# Replacements in a nanobody modeled against a Geobacillus cytosolic protein

Target, a cytosolic protein from an unclassified Geobacillus (possibly one domain of it): MEEQLLQFLADEPKWVVRALKLEVEKLERIHHRSDTETWAKIEELVHENSMRYFSFEDGKMFIEVASRLLKDVE

Starting nanobody, numbered sequentially along the chain: QVQLQESGGGLVQAGGSLRLSCAASGTSSSINVVGWYRQAPGKERELVAGITSSDITYYADSVKSRFTISRDNAKNTVYLQMNSLKPEDTAVYYCAAYIVGGGIPKYWGQGTQVTVSS

In silico complex, binder last:
């Protein structure tokens, strides 16, 4: 996970990286307030794209890693 | 799996307008980030416009004020309105979708040709 996110940060246009930082922040707020109804819609999007399950618990790890790596993105 | 279909390309005289569409299928939810890229022959692919699920937008300096990106959530479609077209805008235009969760997968459409004649 971390290595793949680092590669993404290196390869993508600056605006895309900044936009995704904001989208991770939205995801973090949904997770923090335990909005499981909204989370279920996010989980459905991830499954529809042939990814693995993105349960509420799995989302915690993604958010922690992604938020740390994106912290200094302006 | 998300599939993207661009449409609306074609041949147009300089000063003309075109509207590109990027229709997403295989999902019922809004995509986190959609970008329009273009690639002219012999050049690198460049991001020309982008939009987030919160309607935050981006435009490259070369297209500012001439291009407008917008989104219709009911149709799961992103548009690029291109006005005051110049020969320098001639390129294949691609949409890309980014999804946040479980990684950051990126999906590309197959592209649509825009040709602007003098």
């Amino acid at each position: 996970m971390e290595e793949q996110l680092l590669q993404f940060l290196a390869d993508e246009p600056k605006w895309v990286v900044r936009a995704l930082k904001l989208e991770v922040e939205k995801l973090e707020r949904i997770h923090h307030r335990s909005d499981t109804e909204t989370w279920a819609k996010i989980e459905e999007l991830v499954h529809e794209n042939s990814m693995r399950y993105f349960s509420f618990e799995d989302g915690k790890m993604f958010i922690e890693v992604a938020s740390r790596l994106l912290k200094d993105v302006e | 799996q998300v599939q993207l279909q661009e449409s609306g390309g074609g041949l147009v005289q300089a000063g003309g307008s075109l509207r590109l569409s990027c229709a997403a299928s295989g999902t019922s939810s809004s995509i986190n980030v959609v970008g329009w890229y273009r690639q002219a022959p012999g050049k690198e692919r460049e991001l020309v416009a982008g939009i987030t699920s919160s309607d935050i937008t981006y435009y490259a300096d070369s297209v500012k004020s001439r291009f407008t990106i917008s989104r219709d959530n009911a149709k799961n479609t992103v548009y690029l309105q291109m006005n005051s077209l110049k020969p320098e805008d001639t390129a294949v235009y691609y949409c890309a979708a980014y999804i946040v969760g479980g990684g950051i997968p990126k999906y590309w459409g197959q592209g649509t040709q825009v040709t602007v004649s003098s």

Every structure and binding outcome here comes from computation rather than experiment.

## S54W

Binder Ser54, in CDR2, hydrogen-bonds to target Lys26. Relative to the starting design, which is the first reference, S54W is predicted to strongly disfavor complex formation. The tryptophan packs against Lys26 without that bond, and its bulk seems a poor substitute for a small hydroxyl.

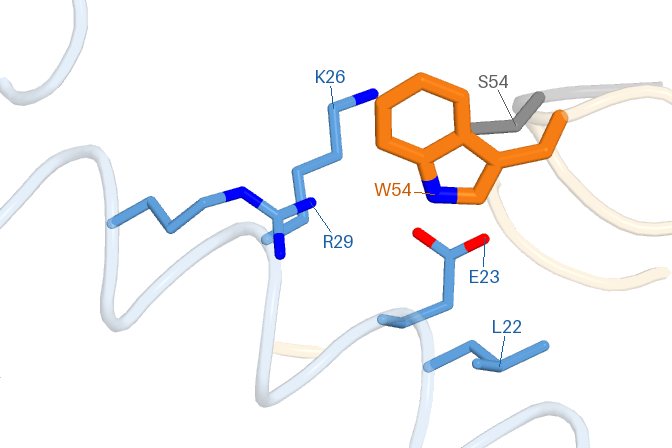
S54W beside target Glu23 and Lys26, with the old side chain gray, the new one orange and target residues blue. These views use one predicted model apiece and draw its polar contacts as dashes; the text goes by what most predictions agree on, which may be fewer bonds.

## Y98M+G101F

In CDR3, Tyr98 lies against target Phe8, Glu12, Val16 and Leu20 and hydrogen-bonds to Glu12, while Gly101 grazes target Val46, Phe54 and Phe62. The pair yields a binder expected to grip far less firmly than the reference. No reliable pose emerges. Losing the tyrosine's ring and hydroxyl or crowding the glycine's position could each be responsible.

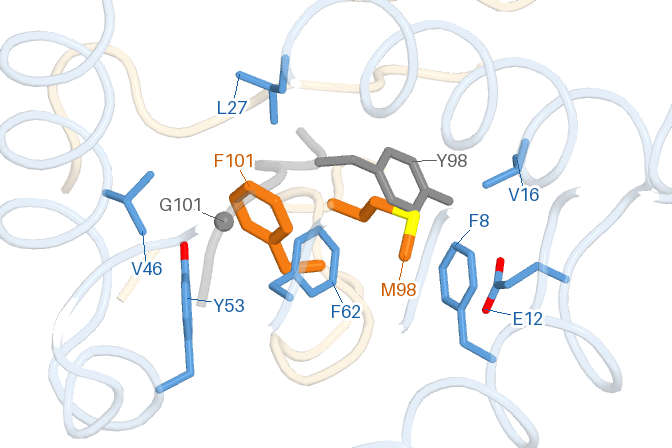
Y98M+G101F with target Phe8, Glu12, Val16, Val46 and Phe62.

## S29D

Ser29, in CDR1, rests on target Leu45. The modeling suggests that S29D greatly loosens binding. The mutant cannot be placed with confidence, but a carboxylate plausibly suits neither that leucine nor the nearby target Glu44 and Glu48.

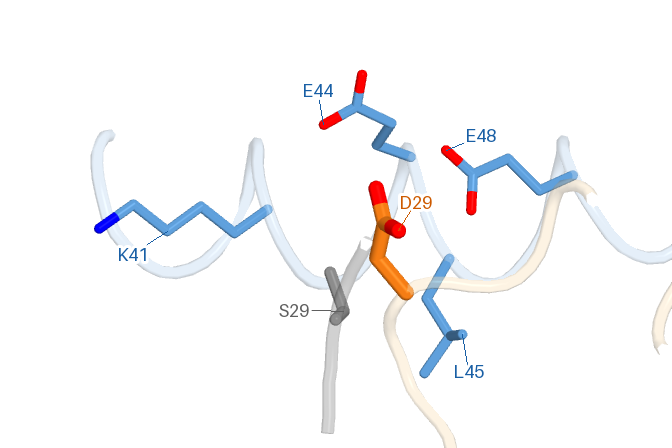
S29D laid onto the reference pose, near target Glu44, Leu45 and Glu48.

## I99E+G102I

In CDR3, Ile99 packs against target Leu45 and Asn49, and Gly102 lightly touches target Phe54 and Phe62. With both replaced, predicted binding suffers badly. Again the pose is uncertain. A charge in a nonpolar contact and a branched side chain in place of glycine are both possible causes.

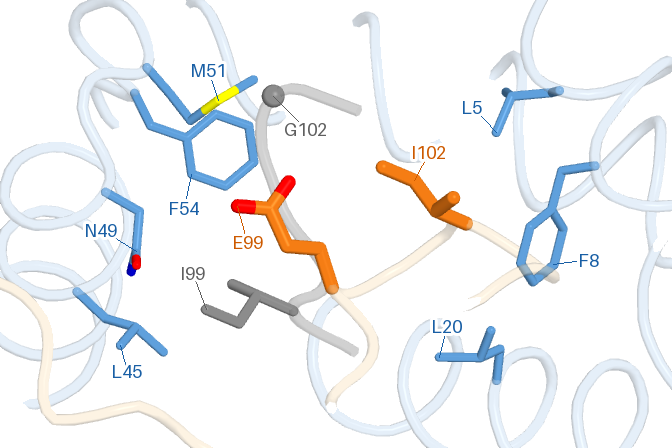
I99E+G102I laid onto the reference pose, with target Leu45, Asn49 and Phe54.

## Y58R

Tyr58, in CDR2, lies against target Trp15. Computed affinity following Y58R turns out lower. The arginine still touches Trp15, but it brings a positive charge close to target Arg18, and repulsion is the likely cost.

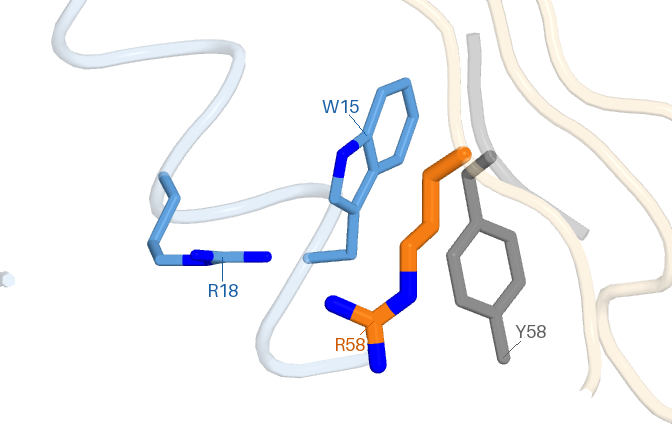
Y58R beside target Trp15 and Arg18.

## T57G+P105R

Thr57 in CDR2 only brushes target Trp15, and Pro105 in CDR3 packs against target Met51. After T57G+P105R, the binder is predicted to gain affinity, and this mutant becomes the reference.

Both positions keep their partners. Elsewhere, binder Lys106 reaches target Phe8 and binder Tyr107 gains a hydrogen bond to target Asn49, while binder Val33 leaves target Leu20. Removing proline may let CDR3 settle differently, although neither replacement can be credited alone.

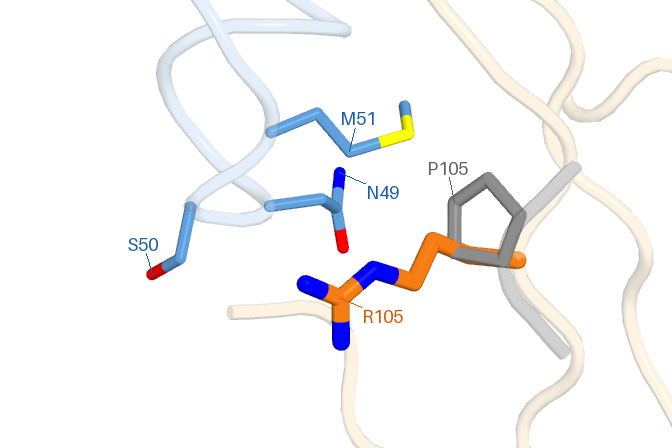
P105R with target Asn49, Ser50 and Met51.

## G102N

Binder Gly102 makes only glancing contact with target Phe54 and Phe62. Relative to the reference, G102N seems to leave predicted complex formation about the same, and it is not kept. The asparagine packs against Phe54 and hydrogen-bonds to the backbone of target Arg52, perhaps just repaying the loss of glycine's flexibility.

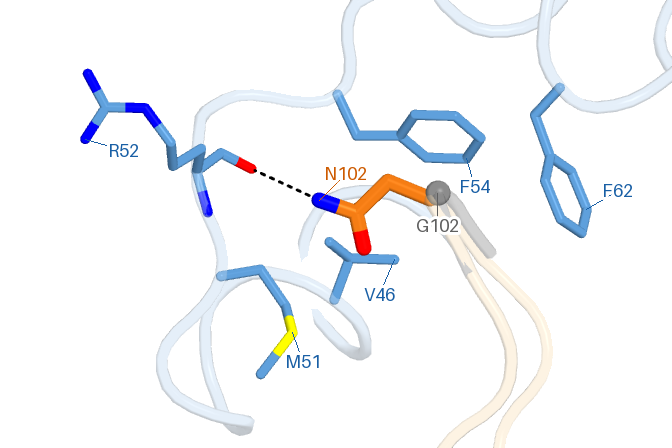
G102N near target Arg52, Phe54 and Phe62.

## V100Y

Val100, in CDR3, packs against target Phe62. V100Y yields a binder that, in the model, grips less firmly than the reference.

The tyrosine keeps Phe62, reaches target Leu20 and Glu23, and hydrogen-bonds to Glu23. However, binder Asn32 loses its own bond and packing with Glu23, and binder Tyr98 no longer packs against target Glu12. The larger ring appears to win contacts at its neighbors' expense.

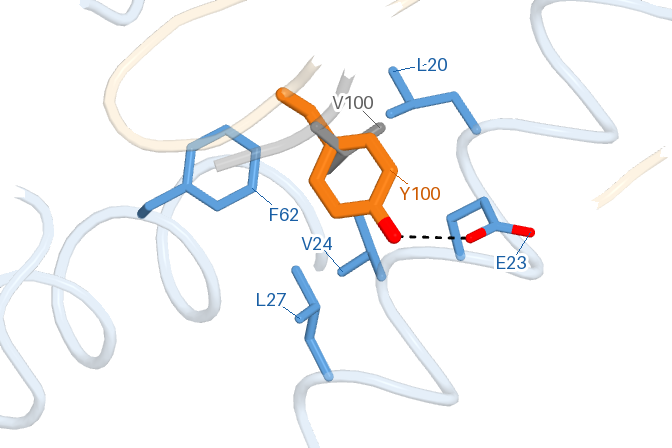
V100Y among target Leu20, Glu23 and Phe62.

## R105S

Binder Arg105 lies against target Met51. The modeled complex suggests that R105S tightens binding, and the mutant becomes the reference.

The serine hydrogen-bonds to target Arg52, as does the backbone of binder Gly101. Binder Val33 and Ile99 gain packing against target Glu23 and Val46, respectively, though the recently gained bond from binder Tyr107 to target Asn49 disappears. A small, neutral side chain probably lets CDR3 approach Arg52 more easily than another arginine does.

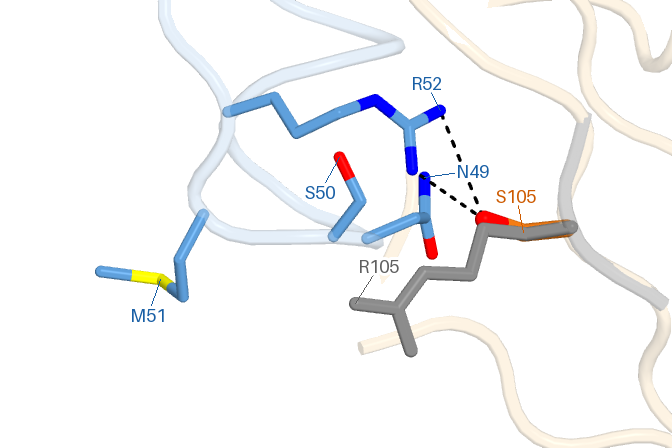
R105S with target Met51 and Arg52.

## I31N

Ile31, in CDR1, has no lasting contact with the target. With I31N, predicted binding improves, and this mutant is carried forward as the reference.

The asparagine makes no steady contact either, so the effect is presumably indirect. Packing against target Leu45 passes from binder Ser29 to Ser30, and binder Ile99 gains target Ser50. Binder Gln1 loses its backbone bond to target Glu48, while binder Val2 now bonds to target Asn49 backbone to backbone. CDR1 may have shifted, but the contacts alone do not explain the gain.

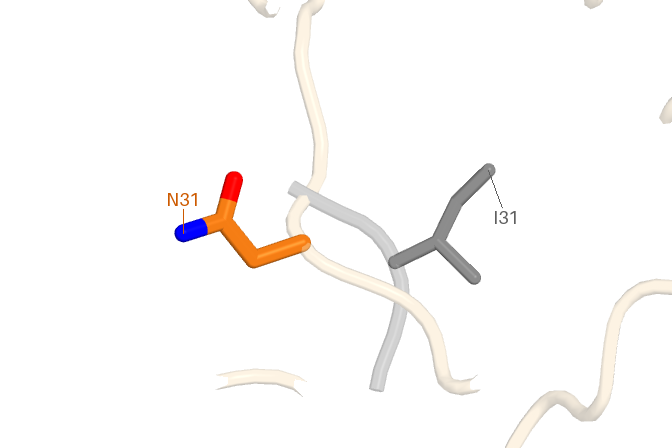
I31N, with no target residue close enough to be drawn.

## N32G

In this reference, Asn32 of CDR1 only skims target Asn49. Computed affinity following N32G turns out essentially unchanged, so the reference stands. The glycine has no steady partner and binder Ser30 leaves target Leu45, suggesting that neither light contact matters much here.

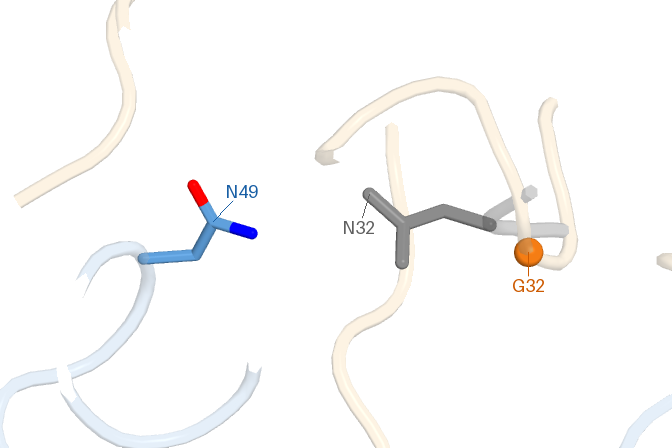
N32G near target Asn49.

## G102L

Binder Gly102 now grazes target Met1, Arg52, Phe54 and Phe62. After G102L, the binder is predicted to show a large loss in affinity.

The leucine packs against target Phe54 and Asp58, but binder Val2 loses target Asn49 and binder Ser30 loses target Leu45, as though the nanobody had shifted. The similarly sized asparagine was tolerated in an earlier reference, so leucine's shape or its lack of a hydrogen-bonding group may matter more than its volume.

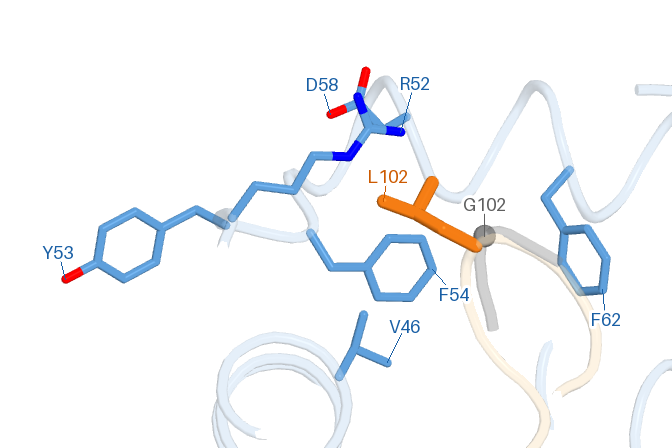
G102L with target Arg52, Phe54, Asp58 and Phe62.

## G103Y

Gly103, in CDR3, hydrogen-bonds through its backbone to target Arg52. Relative to the reference, G103Y appears in the model to disfavor complex formation sharply.

The tyrosine packs against target Gln4 and Arg52, but the backbone bond is gone. Binder Ile99 also moves from target Ser50 back to Leu45. Glycine probably permits a close approach that a ring obstructs.

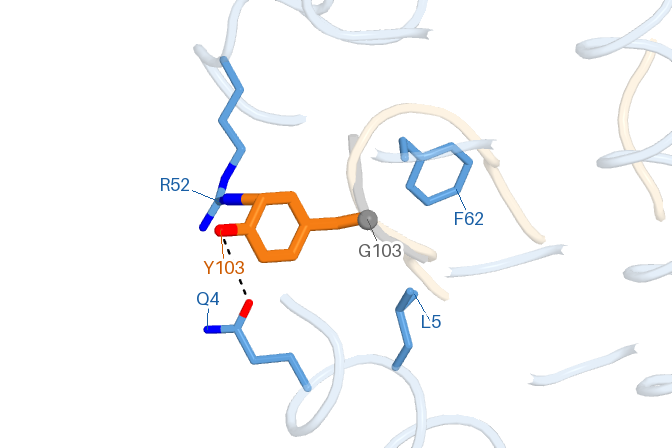
G103Y beside target Gln4 and Arg52.

## S28K+S29N

In CDR1, Ser28 hydrogen-bonds to target Glu48, and Ser29 now only brushes target Leu45. The pair yields a binder expected to grip about as firmly as the reference, and it is not retained.

The lysine forms a salt bridge with target Glu44, apparently an even trade for the serine's bond, and the asparagine still brushes Leu45. Tolerance of a neutral amide fits the idea that charge was the trouble with S29D, although the reference has since changed.

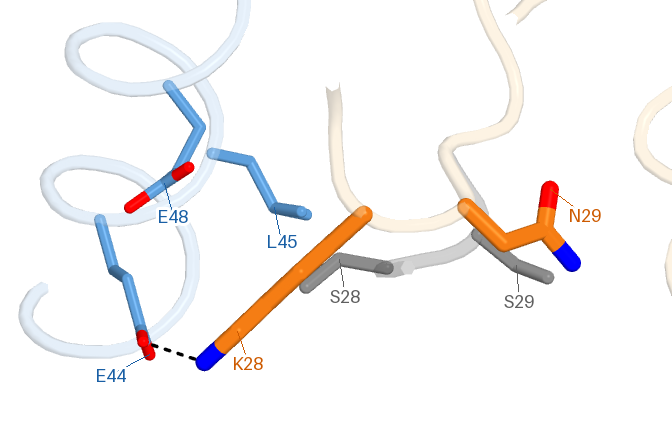
S28K+S29N along target Glu44, Leu45 and Glu48.

## Y58S

Binder Tyr58 still rests on target Trp15. The modeled complex suggests that Y58S does not appreciably change binding, and tyrosine stays. Serine also touches Trp15, so the ring seems dispensable. This supports charge as the explanation for the Y58R result.

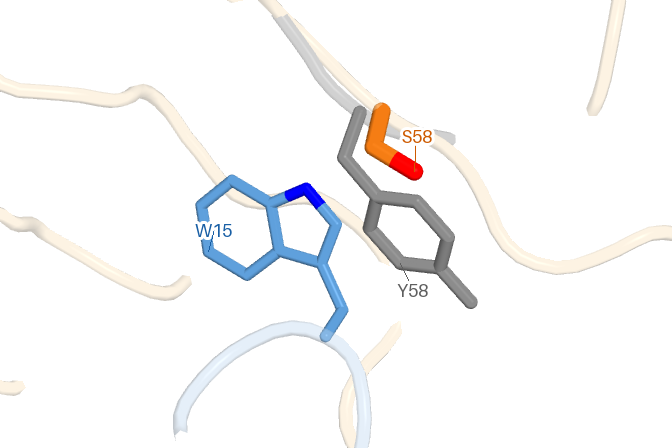
Y58S beside target Trp15.

## I99K

Binder Ile99 packs against target Asn49 and Ser50, and its backbone hydrogen-bonds to target Arg52. With I99K, predicted binding suffers severely.

The lysine gives up all of these and touches target His47 instead. Binder Val2 and Ser30 also lose their hold on target Asn49 and Leu45. Together with the earlier mutant containing I99E, this suggests that a compact nonpolar side chain suits the site better than either charge.

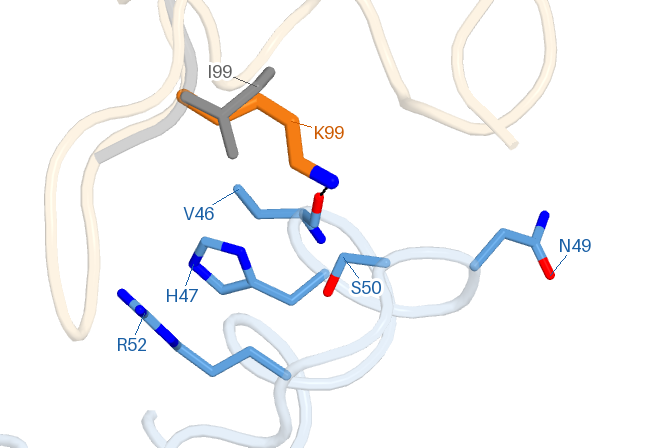
I99K among target His47, Asn49, Ser50 and Arg52.

## G101L+S105K

The backbone of binder Gly101 and binder Ser105 both hydrogen-bond to target Arg52. Computed affinity following G101L+S105K turns out far lower, so the reference is unchanged.

Both bonds vanish. The leucine packs against target Ile42 and Val46, the lysine scarcely reaches target Met51, and the contacts of binder Val2 and Ser30 with target Asn49 and Leu45 are lost. The loop probably pulls away from Arg52, but either replacement could be the cause.

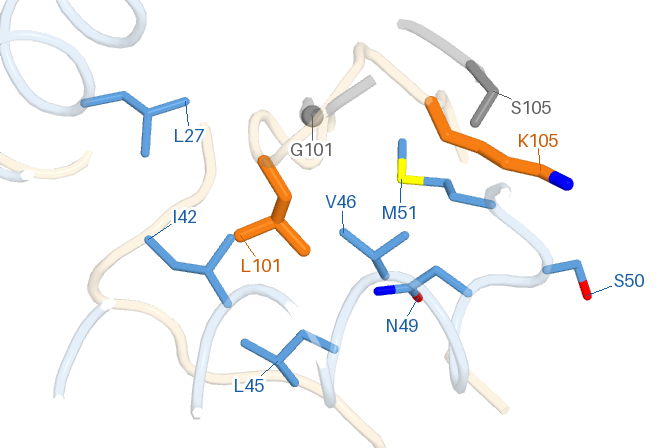
G101L+S105K with target Ile42, Val46 and Met51.

## The resulting design

The best design carries I31N+T57G+P105S, with position 105 reached by way of arginine. Its interface is modeled with confidence, and it is predicted to bind far better than the starting nanobody.

Final sequence: QVQLQESGGGLVQAGGSLRLSCAASGTSSSNNVVGWYRQAPGKERELVAGITSSDIGYYADSVKSRFTISRDNAKNTVYLQMNSLKPEDTAVYYCAAYIVGGGISKYWGQGTQVTVSS

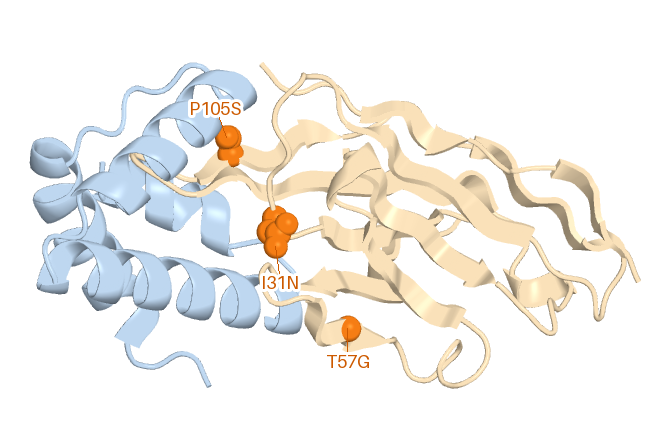
The whole final complex, with the target pale blue, the binder pale orange and the side chains that differ from the start shown as orange spheres.

## What this target wants from a binder

The predictions favor a CDR3 that combines nonpolar packing with close hydrogen bonding. Binder Tyr98 and Ile104 together cover target Leu5, Phe8, Val16, Leu20 and Phe62, while binder Tyr98 and Lys106 supply a hydrogen bond and a salt bridge to target Glu12. These roles rest mainly on modeled contacts, since none of the three residues is replaced alone. Compact hydrophobic side chains are favored at binder positions 99 and 100. Small residues, namely binder Gly101, Gly103 and Ser105, let the loop bond to target Arg52, and position 102 accepts glycine or asparagine.

Around this core, binder Val33, Tyr37, Leu47 and Thr52 cover the patch at target Pro13 and Trp15, where binder position 58 can be tyrosine or serine. Serines in CDR2 suit target Glu23 and Lys26. In CDR1, the predictions favor neutral polar residues facing target Leu45, Glu48 and Asn49, with lysine tolerated at 28, and prefer asparagine to isoleucine at 31.

They disfavor a negative charge at binder position 29, a positive charge at 58, a charged residue at 99, large rings at 54, 100 and 103, and leucine at 102. Bulk at 101 is also suspect, though it appears only in double mutants. Extra contacts from a larger side chain tend to bring no predicted benefit when they displace those the binder already makes.